Student: The target is a DUF1439 domain-containing protein from Brachymonas denitrificans, with this sequence: MLSVTGCSGMFSGEQTVFIDGSKLQQKLDTRFPVDKRLLGMFDVTVSNPRLSFDPAANKLGTRLTLATPAVFGLMPAMKGNVDLAYGLRYEPSDHSVRMTNVEVKSVDLKDEKGQGNSRANNALAMVGEQMFQDYTLYKFTASDLEKASKYQYTPTTITVKRNGVDVLLVPRK

The starting design is a 65-residue minibinder: SNEAKKLIAEIVLVRVFISDQTDHIKKLEEQGADPEEIKQAKEFLKELEKVDEKLQKKLEKELNQ

Folding the sequences together gives this model.
Amino acid sequence: MLSVTGCSGMFSGEQTVFIDGSKLQQKLDTRFPVDKRLLGMFDVTVSNPRLSFDPAANKLGTRLTLATPAVFGLMPAMKGNVDLAYGLRYEPSDHSVRMTNVEVKSVDLKDEKGQGNSRANNALAMVGEQMFQDYTLYKFTASDLEKASKYQYTPTTITVKRNGVDVLLVPRK
Amino acid sequence: SNEAKKLIAEIVLVRVFISDQTDHIKKLEEQGADPEEIKQAKEFLKELEKVDEKLQKKLEKELNQ
């Protein structure tokens, strides 16, 4: 674990813990593929998440692959990418880092002929933005929680860095 | 509310599908397609319309509480 906890006797104020982006990507990878049922009618498979970092905007990005099977005689199979951008927040009820203010930057679903439907893609962007609000990206481990409890700190602000995120720990009152 | 925003997004999506399916049926009728194909397309449109109605009722309930 980070030496920050080992230095708690020298620092009584706020401290920062870094979470490596590769660890975040690894956690994200374990949650996919995922199957969703859209409108109660359409199966959607979401897969292949790829995380990116935007420190200037204090946001993360995630590219996802979407696939829908054909509805025989009615709709063709569709596949493509969705690009998300979002901030992060700490959720104390389950000690998690969650997506917040999710924006879908693009949806490019196309059939096997490369034909897309811009109206459907725009509507899917709206649905995707709501689907991923408060999505859990990372949960602090029992070990992380033991250390925070021992030194009387709670996670608060999360700041995006080039290759990960910083979590600000503040003293509990 | 986040639930209301989700319902609104789903309503927009289903209405895109209703519009597209309505146009599809018109094209099938103009082309003289197999009556059974037209019937199945109309039945699918009815299912989309049922989803739209369900979403509208859920949204009304959410906005009242």

What is the site like?

Tutor: All structures and outcomes here are computed, not measured. The site is largely hydrophobic. The binder's first helix lies against target L39, A123, M126 and V127, with polar links to N117 and R119, while its second helix covers target M41 and L74. Each variant is compared with the best design so far, the reference.

Student: Is the binder predicted to be worse after E10M+V12K+V14I+L48V?

Tutor: Yes, far worse. Positions 10 and 14 still touch target L39, 12 touches M126 and 48 touches M41, while binder K5 loses target Q130. A charged lysine beside nonpolar M126 may be unfavorable, but no change is isolated.

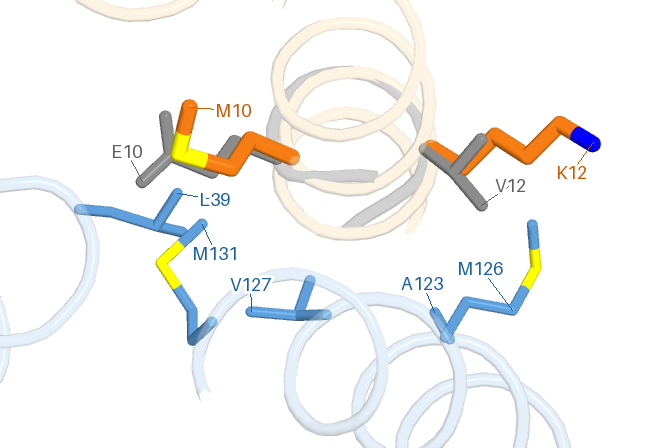
E10M and V12K near target L39 and M126, with old side chains gray, new ones orange and target residues blue. Dashes in these pictures mark polar contacts in a single prediction; a bond that most other predictions lack is treated as absent in the text.

Student: Does N2R+E10Q+V14I+L48Q cost any predicted binding?

Tutor: No, it gains predicted binding and becomes the reference. N2 only grazes the target, whereas the longer, positive R2 forms a salt bridge with target D134 and a hydrogen bond to the Q133 backbone. I14 adds target F42, and Q10 and Q48 keep their positions' partners. Binder V12 gains target A123, while K5 and F17 lose target Q130 and M75, respectively. The credit cannot be divided among the changes.

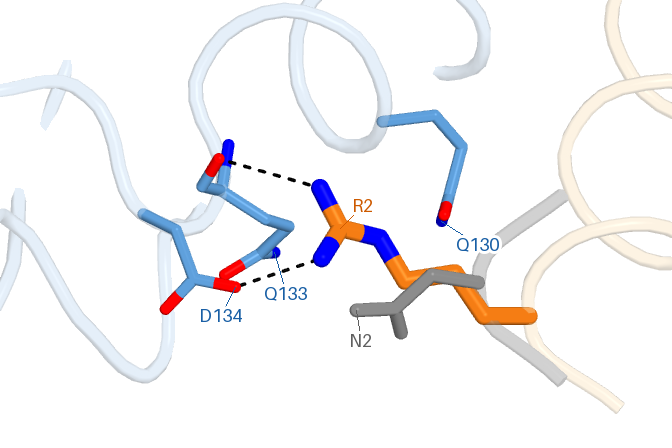
N2R beside target Q130, Q133 and D134.

Student: How does F17M+A41H+F44Q+V51L compare in expected affinity?

Tutor: It is predicted to fall far short, with no reliable bound arrangement. In the reference, F17 rests on target L39 and F42, F44 on M41, L74 and M75, and V51 on M41, while A41 skims L74. Removing both aromatic rings plausibly strips this hydrophobic patch of its cover.

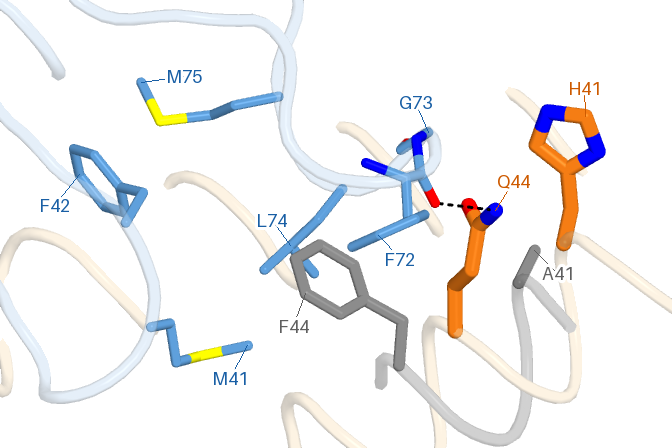
F44Q and A41H near target M41, F42, L74 and M75.

Student: Is the modelled binding worse after I14M?

Tutor: Yes, it is predicted to bind worse. I14, in the first helix, touches target L39 and F42; methionine keeps only L39, and binder V12 loses target A123. Branched isoleucine seems to fill this spot better than a flexible chain.

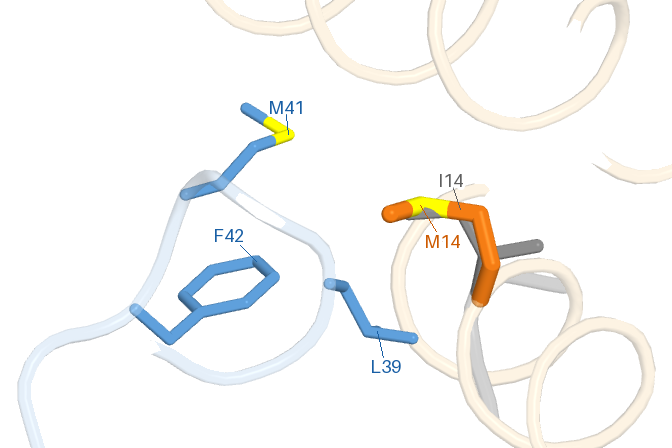
I14M beside target L39, M41 and F42.

Student: Is there a predicted cost to A4V+K6W+F17H+H24L?

Tutor: No, computed binding improves, and these first-helix changes carry forward. K6 touches only target Q130, while the broad W6 ring also covers V127 and M131. L24 settles on target L74, which H24 only brushes. H17 keeps target F42 but gives up L39, and position 4 makes no lasting contact. Binder K5 regains target Q130, and V51 loses target M41. Added hydrophobic packing may explain the combined gain.

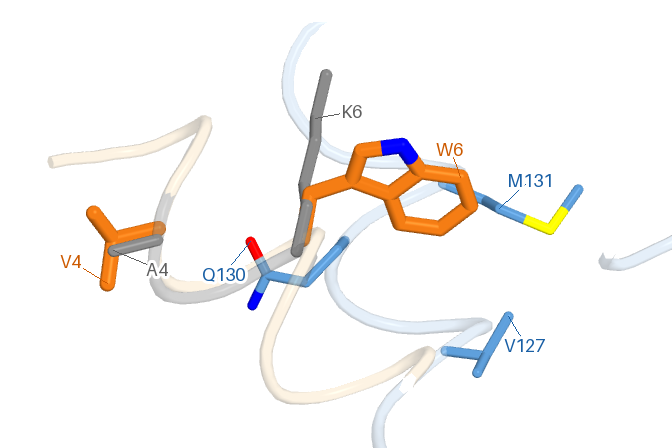
K6W and A4V, with target V127, Q130 and M131.

Student: How does the expected affinity of Q21T compare?

Tutor: It outperforms the reference in the predictions and replaces it. Q21, in the first helix, hardly reaches target L74, and T21 has no stable contact. However, binder H17 gains target M75 and V51 recovers target M41, so the smaller side chain may help indirectly by letting others settle.

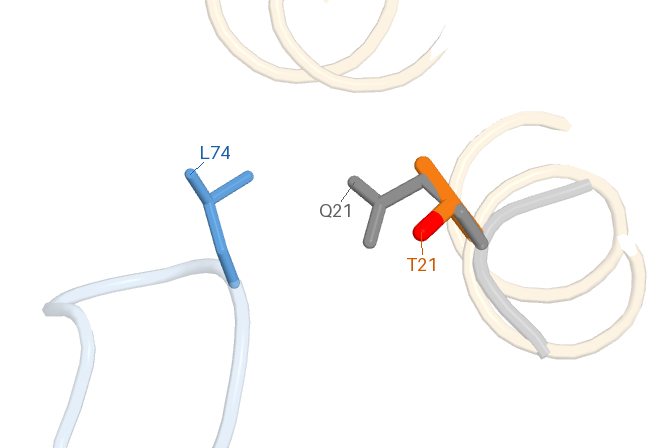
Q21T near target L74.

Student: Is V16Q+L24N+E47D+L55Y expected to make a worse binder?

Tutor: Yes, far worse, and no dependable complex is predicted. Reference V16 lies against target R119 and A120, and L24 against L74, so polar amides may spoil that packing. In the second helix, E47 and L55 only graze target M41 and L39, though their changes could also contribute.

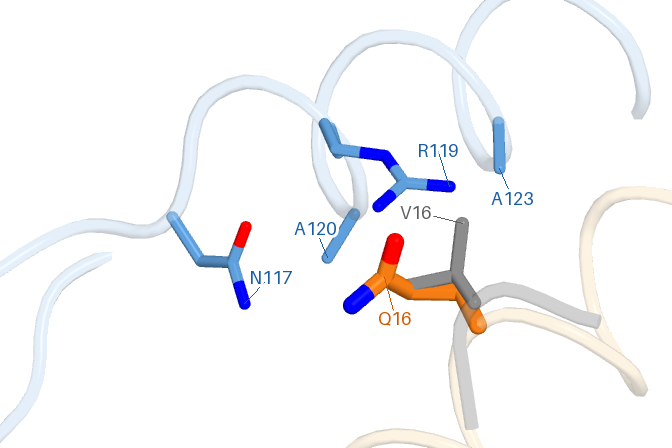
V16Q near target N117, R119, A120 and A123.

Student: Does K61E cost anything in computed binding?

Tutor: No cost; predicted binding holds about level, and the reference stays. Neither side chain engages the target from this end of the second helix, which probably explains why reversing the charge matters little.

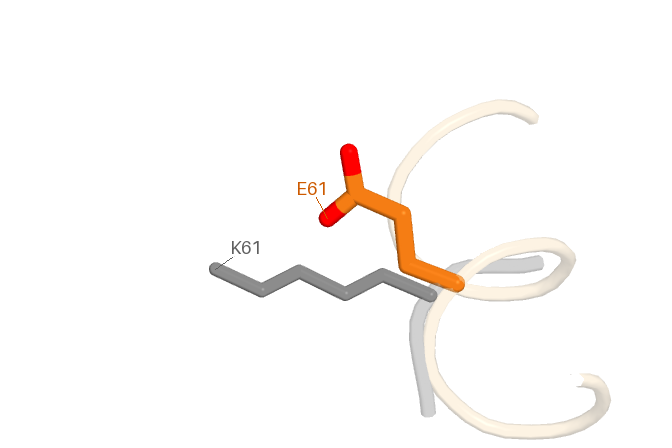
K61E, with no target residue close enough to draw.

Student: Where does R2K+L13V+Q48L+L55W stand in predicted affinity?

Tutor: Far below the reference, with no convincing modelled placement. Reference L13 nestles among target L39, A123, L124 and V127, and R2 pairs with target D134. Q48 touches target M41, and L55 skims L39. Shorter valine may underfill the site of L13, but the other changes cloud that inference.

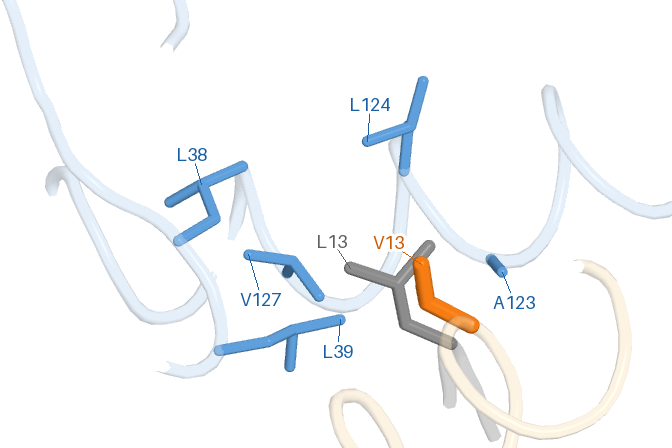
L13V among target L38, L39, A123, L124 and V127.

Student: Is predicted binding worse after R2N+K5A+L13R+F44Y?

Tutor: Yes, much worse, and the modelled placement is too uncertain to read new contacts. Asparagine cannot keep the salt bridge to target D134, alanine shortens the chain touching target Q130, arginine brings charge into L13's hydrophobic surroundings, and tyrosine adds a hydroxyl near target M41, L74 and M75. Any could contribute.

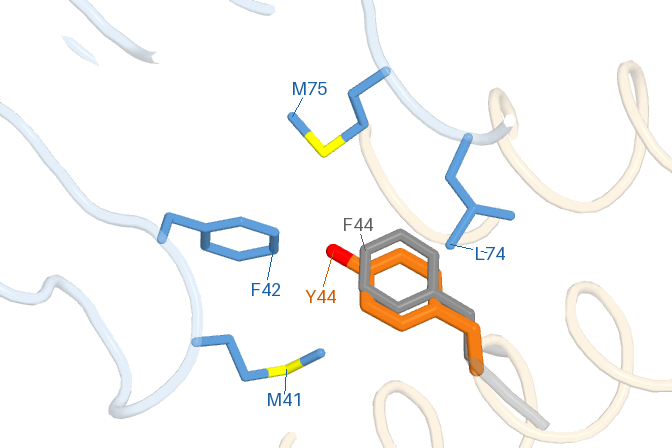
F44Y near target M41, F42, L74 and M75, with the variant laid onto the reference pose.

Student: Do we give up predicted binding with I8F+A9R+I14V+L24W?

Tutor: Yes, a great deal is predicted to be lost, and no trustworthy pose emerges. Small A9 sits against target M126 and V127, where arginine may not fit. The other changes trim I14 at target L39 and F42, enlarge L24 at target L74 and enlarge the peripheral I8, so the cause remains open.

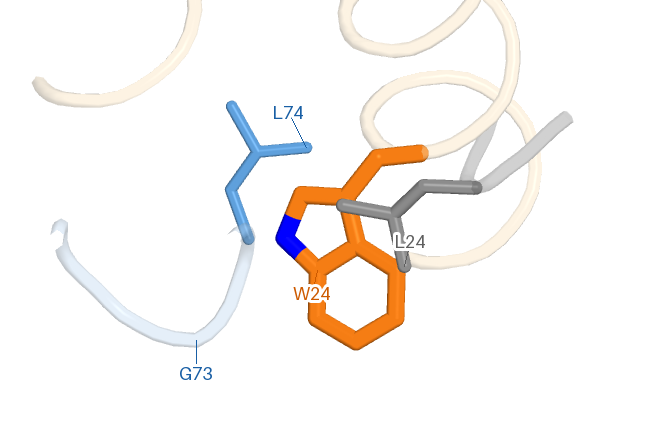
L24W beside target G73 and L74.

Student: How does L13T alone compare in expected affinity?

Tutor: It falls far short in the predictions, without a reliable bound structure. Threonine is shorter and more polar than leucine, so it probably cannot fill the space among target L39, A123, L124 and V127. Here the loss traces to position 13 alone, which also fits the variants containing L13V and L13R.

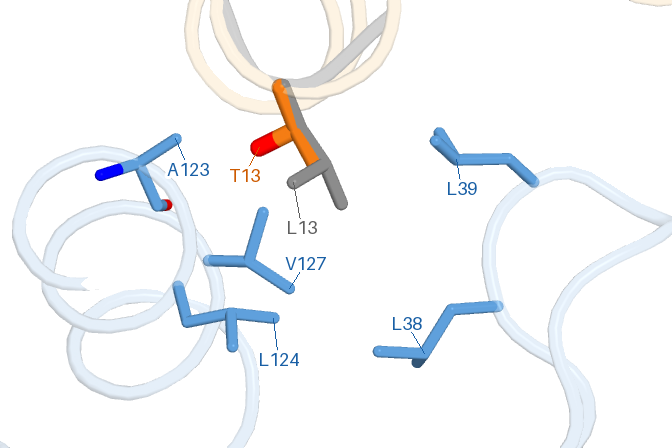
L13T among target L38, L39, A123, L124 and V127.

Student: Is the binder expected to be worse after E3M?

Tutor: No, it is predicted to bind about the same, so the reference stands. Position 3, early in the first helix, has no persistent target contact either way. Binder V51 loses target M41 without evident penalty.

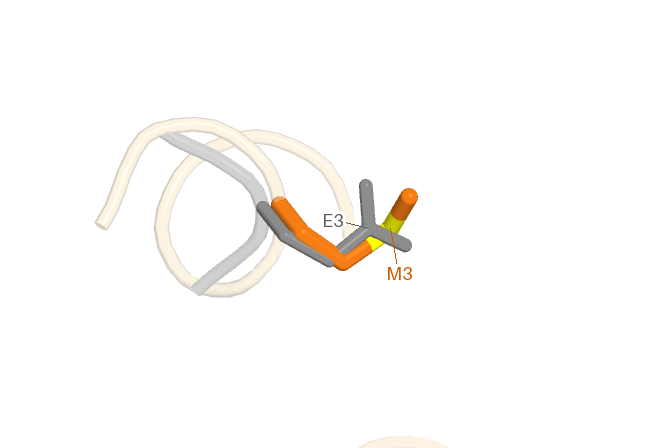
E3M, with no target residue near enough to show.

Student: Does A9V+V16E+A41L+Q48A carry a predicted cost?

Tutor: Yes, computed binding drops sharply, leaving no credible pose. Valine may crowd target M126 and V127 where A9 fits. Glutamate replaces V16's nonpolar packing on target R119 and A120, and a nearby arginine does not guarantee a useful salt bridge. Enlarging A41 near target L74 or shortening Q48 at target M41 could matter too.

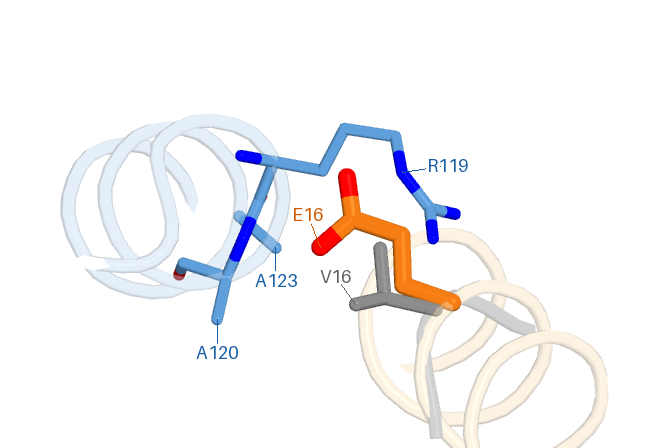
V16E near target R119, A120 and A123, with the variant laid onto the reference pose.

Student: How does I8V+V16I+H17E+L24I compare in modelled affinity?

Tutor: It is predicted to trail the reference by a wide margin. H17 rests on target F42 and M75, whereas E17 only brushes M75 and A120. I16 and I24 retain the old partners, and position 8 loses its faint touch on target M126. Elsewhere, binder V12 and V51 lose target A123 and L39, F44 trades target M75 for V71, and A41 gains target L74. A carboxylate facing a hydrophobic patch is a plausible cause, though not an isolated one.

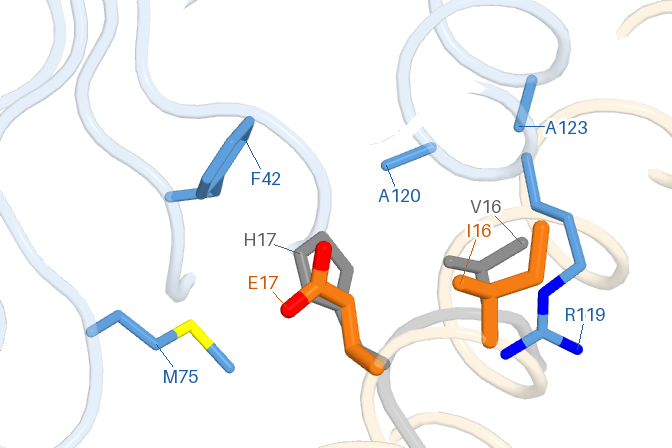
V16I and H17E near target F42, M75, R119 and A120.

Student: Does Q40M cost any expected binding?

Tutor: No, predicted binding roughly holds, and the change is not kept. Q40, in the second helix, skims target L74; methionine skims F72 as well, apparently too lightly to matter.

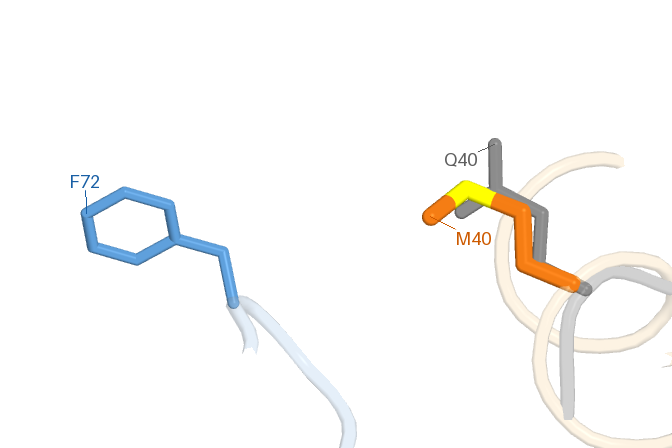
Q40M near target F72.

Student: Which design comes out best overall?

Tutor: The one carrying N2R+A4V+K6W+E10Q+V14I+F17H+Q21T+H24L+L48Q, predicted to bind far better than the start, with a confidently modelled interface: SREVKWLIAQIVLIRVHISDTTDLIKKLEEQGADPEEIKQAKEFLKEQEKVDEKLQKKLEKELNQ

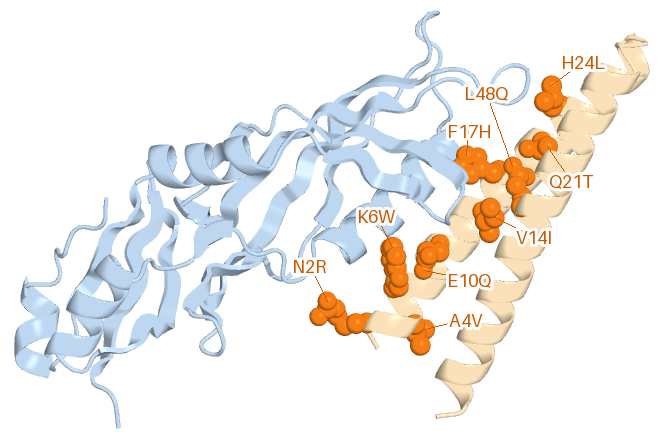
The final complex, with the target pale blue, the binder pale orange and side chains that differ from the start as orange spheres.

Student: What does this target want from a binder?

Tutor: The predictions favor a closely fitted hydrophobic face on the first helix. Single changes support leucine at 13, among target L39, A123, L124 and V127, isoleucine at 14, against L39 and F42, and threonine over glutamine at 21.

Grouped changes and contacts suggest, less firmly, a small residue at 9, nonpolar ones at 12, 16 and 24, tryptophan at 6, and uncharged rings at 17 and 44. At the edges, binder R2 and D20 complement the charges of target D134 and R119.

The predictions argue against a shorter or polar residue at 13 and, more tentatively, against charge at 9, 12, 16 or 17. Positions 3, 40 and 61 lie outside the main interface and tolerate the changes tried.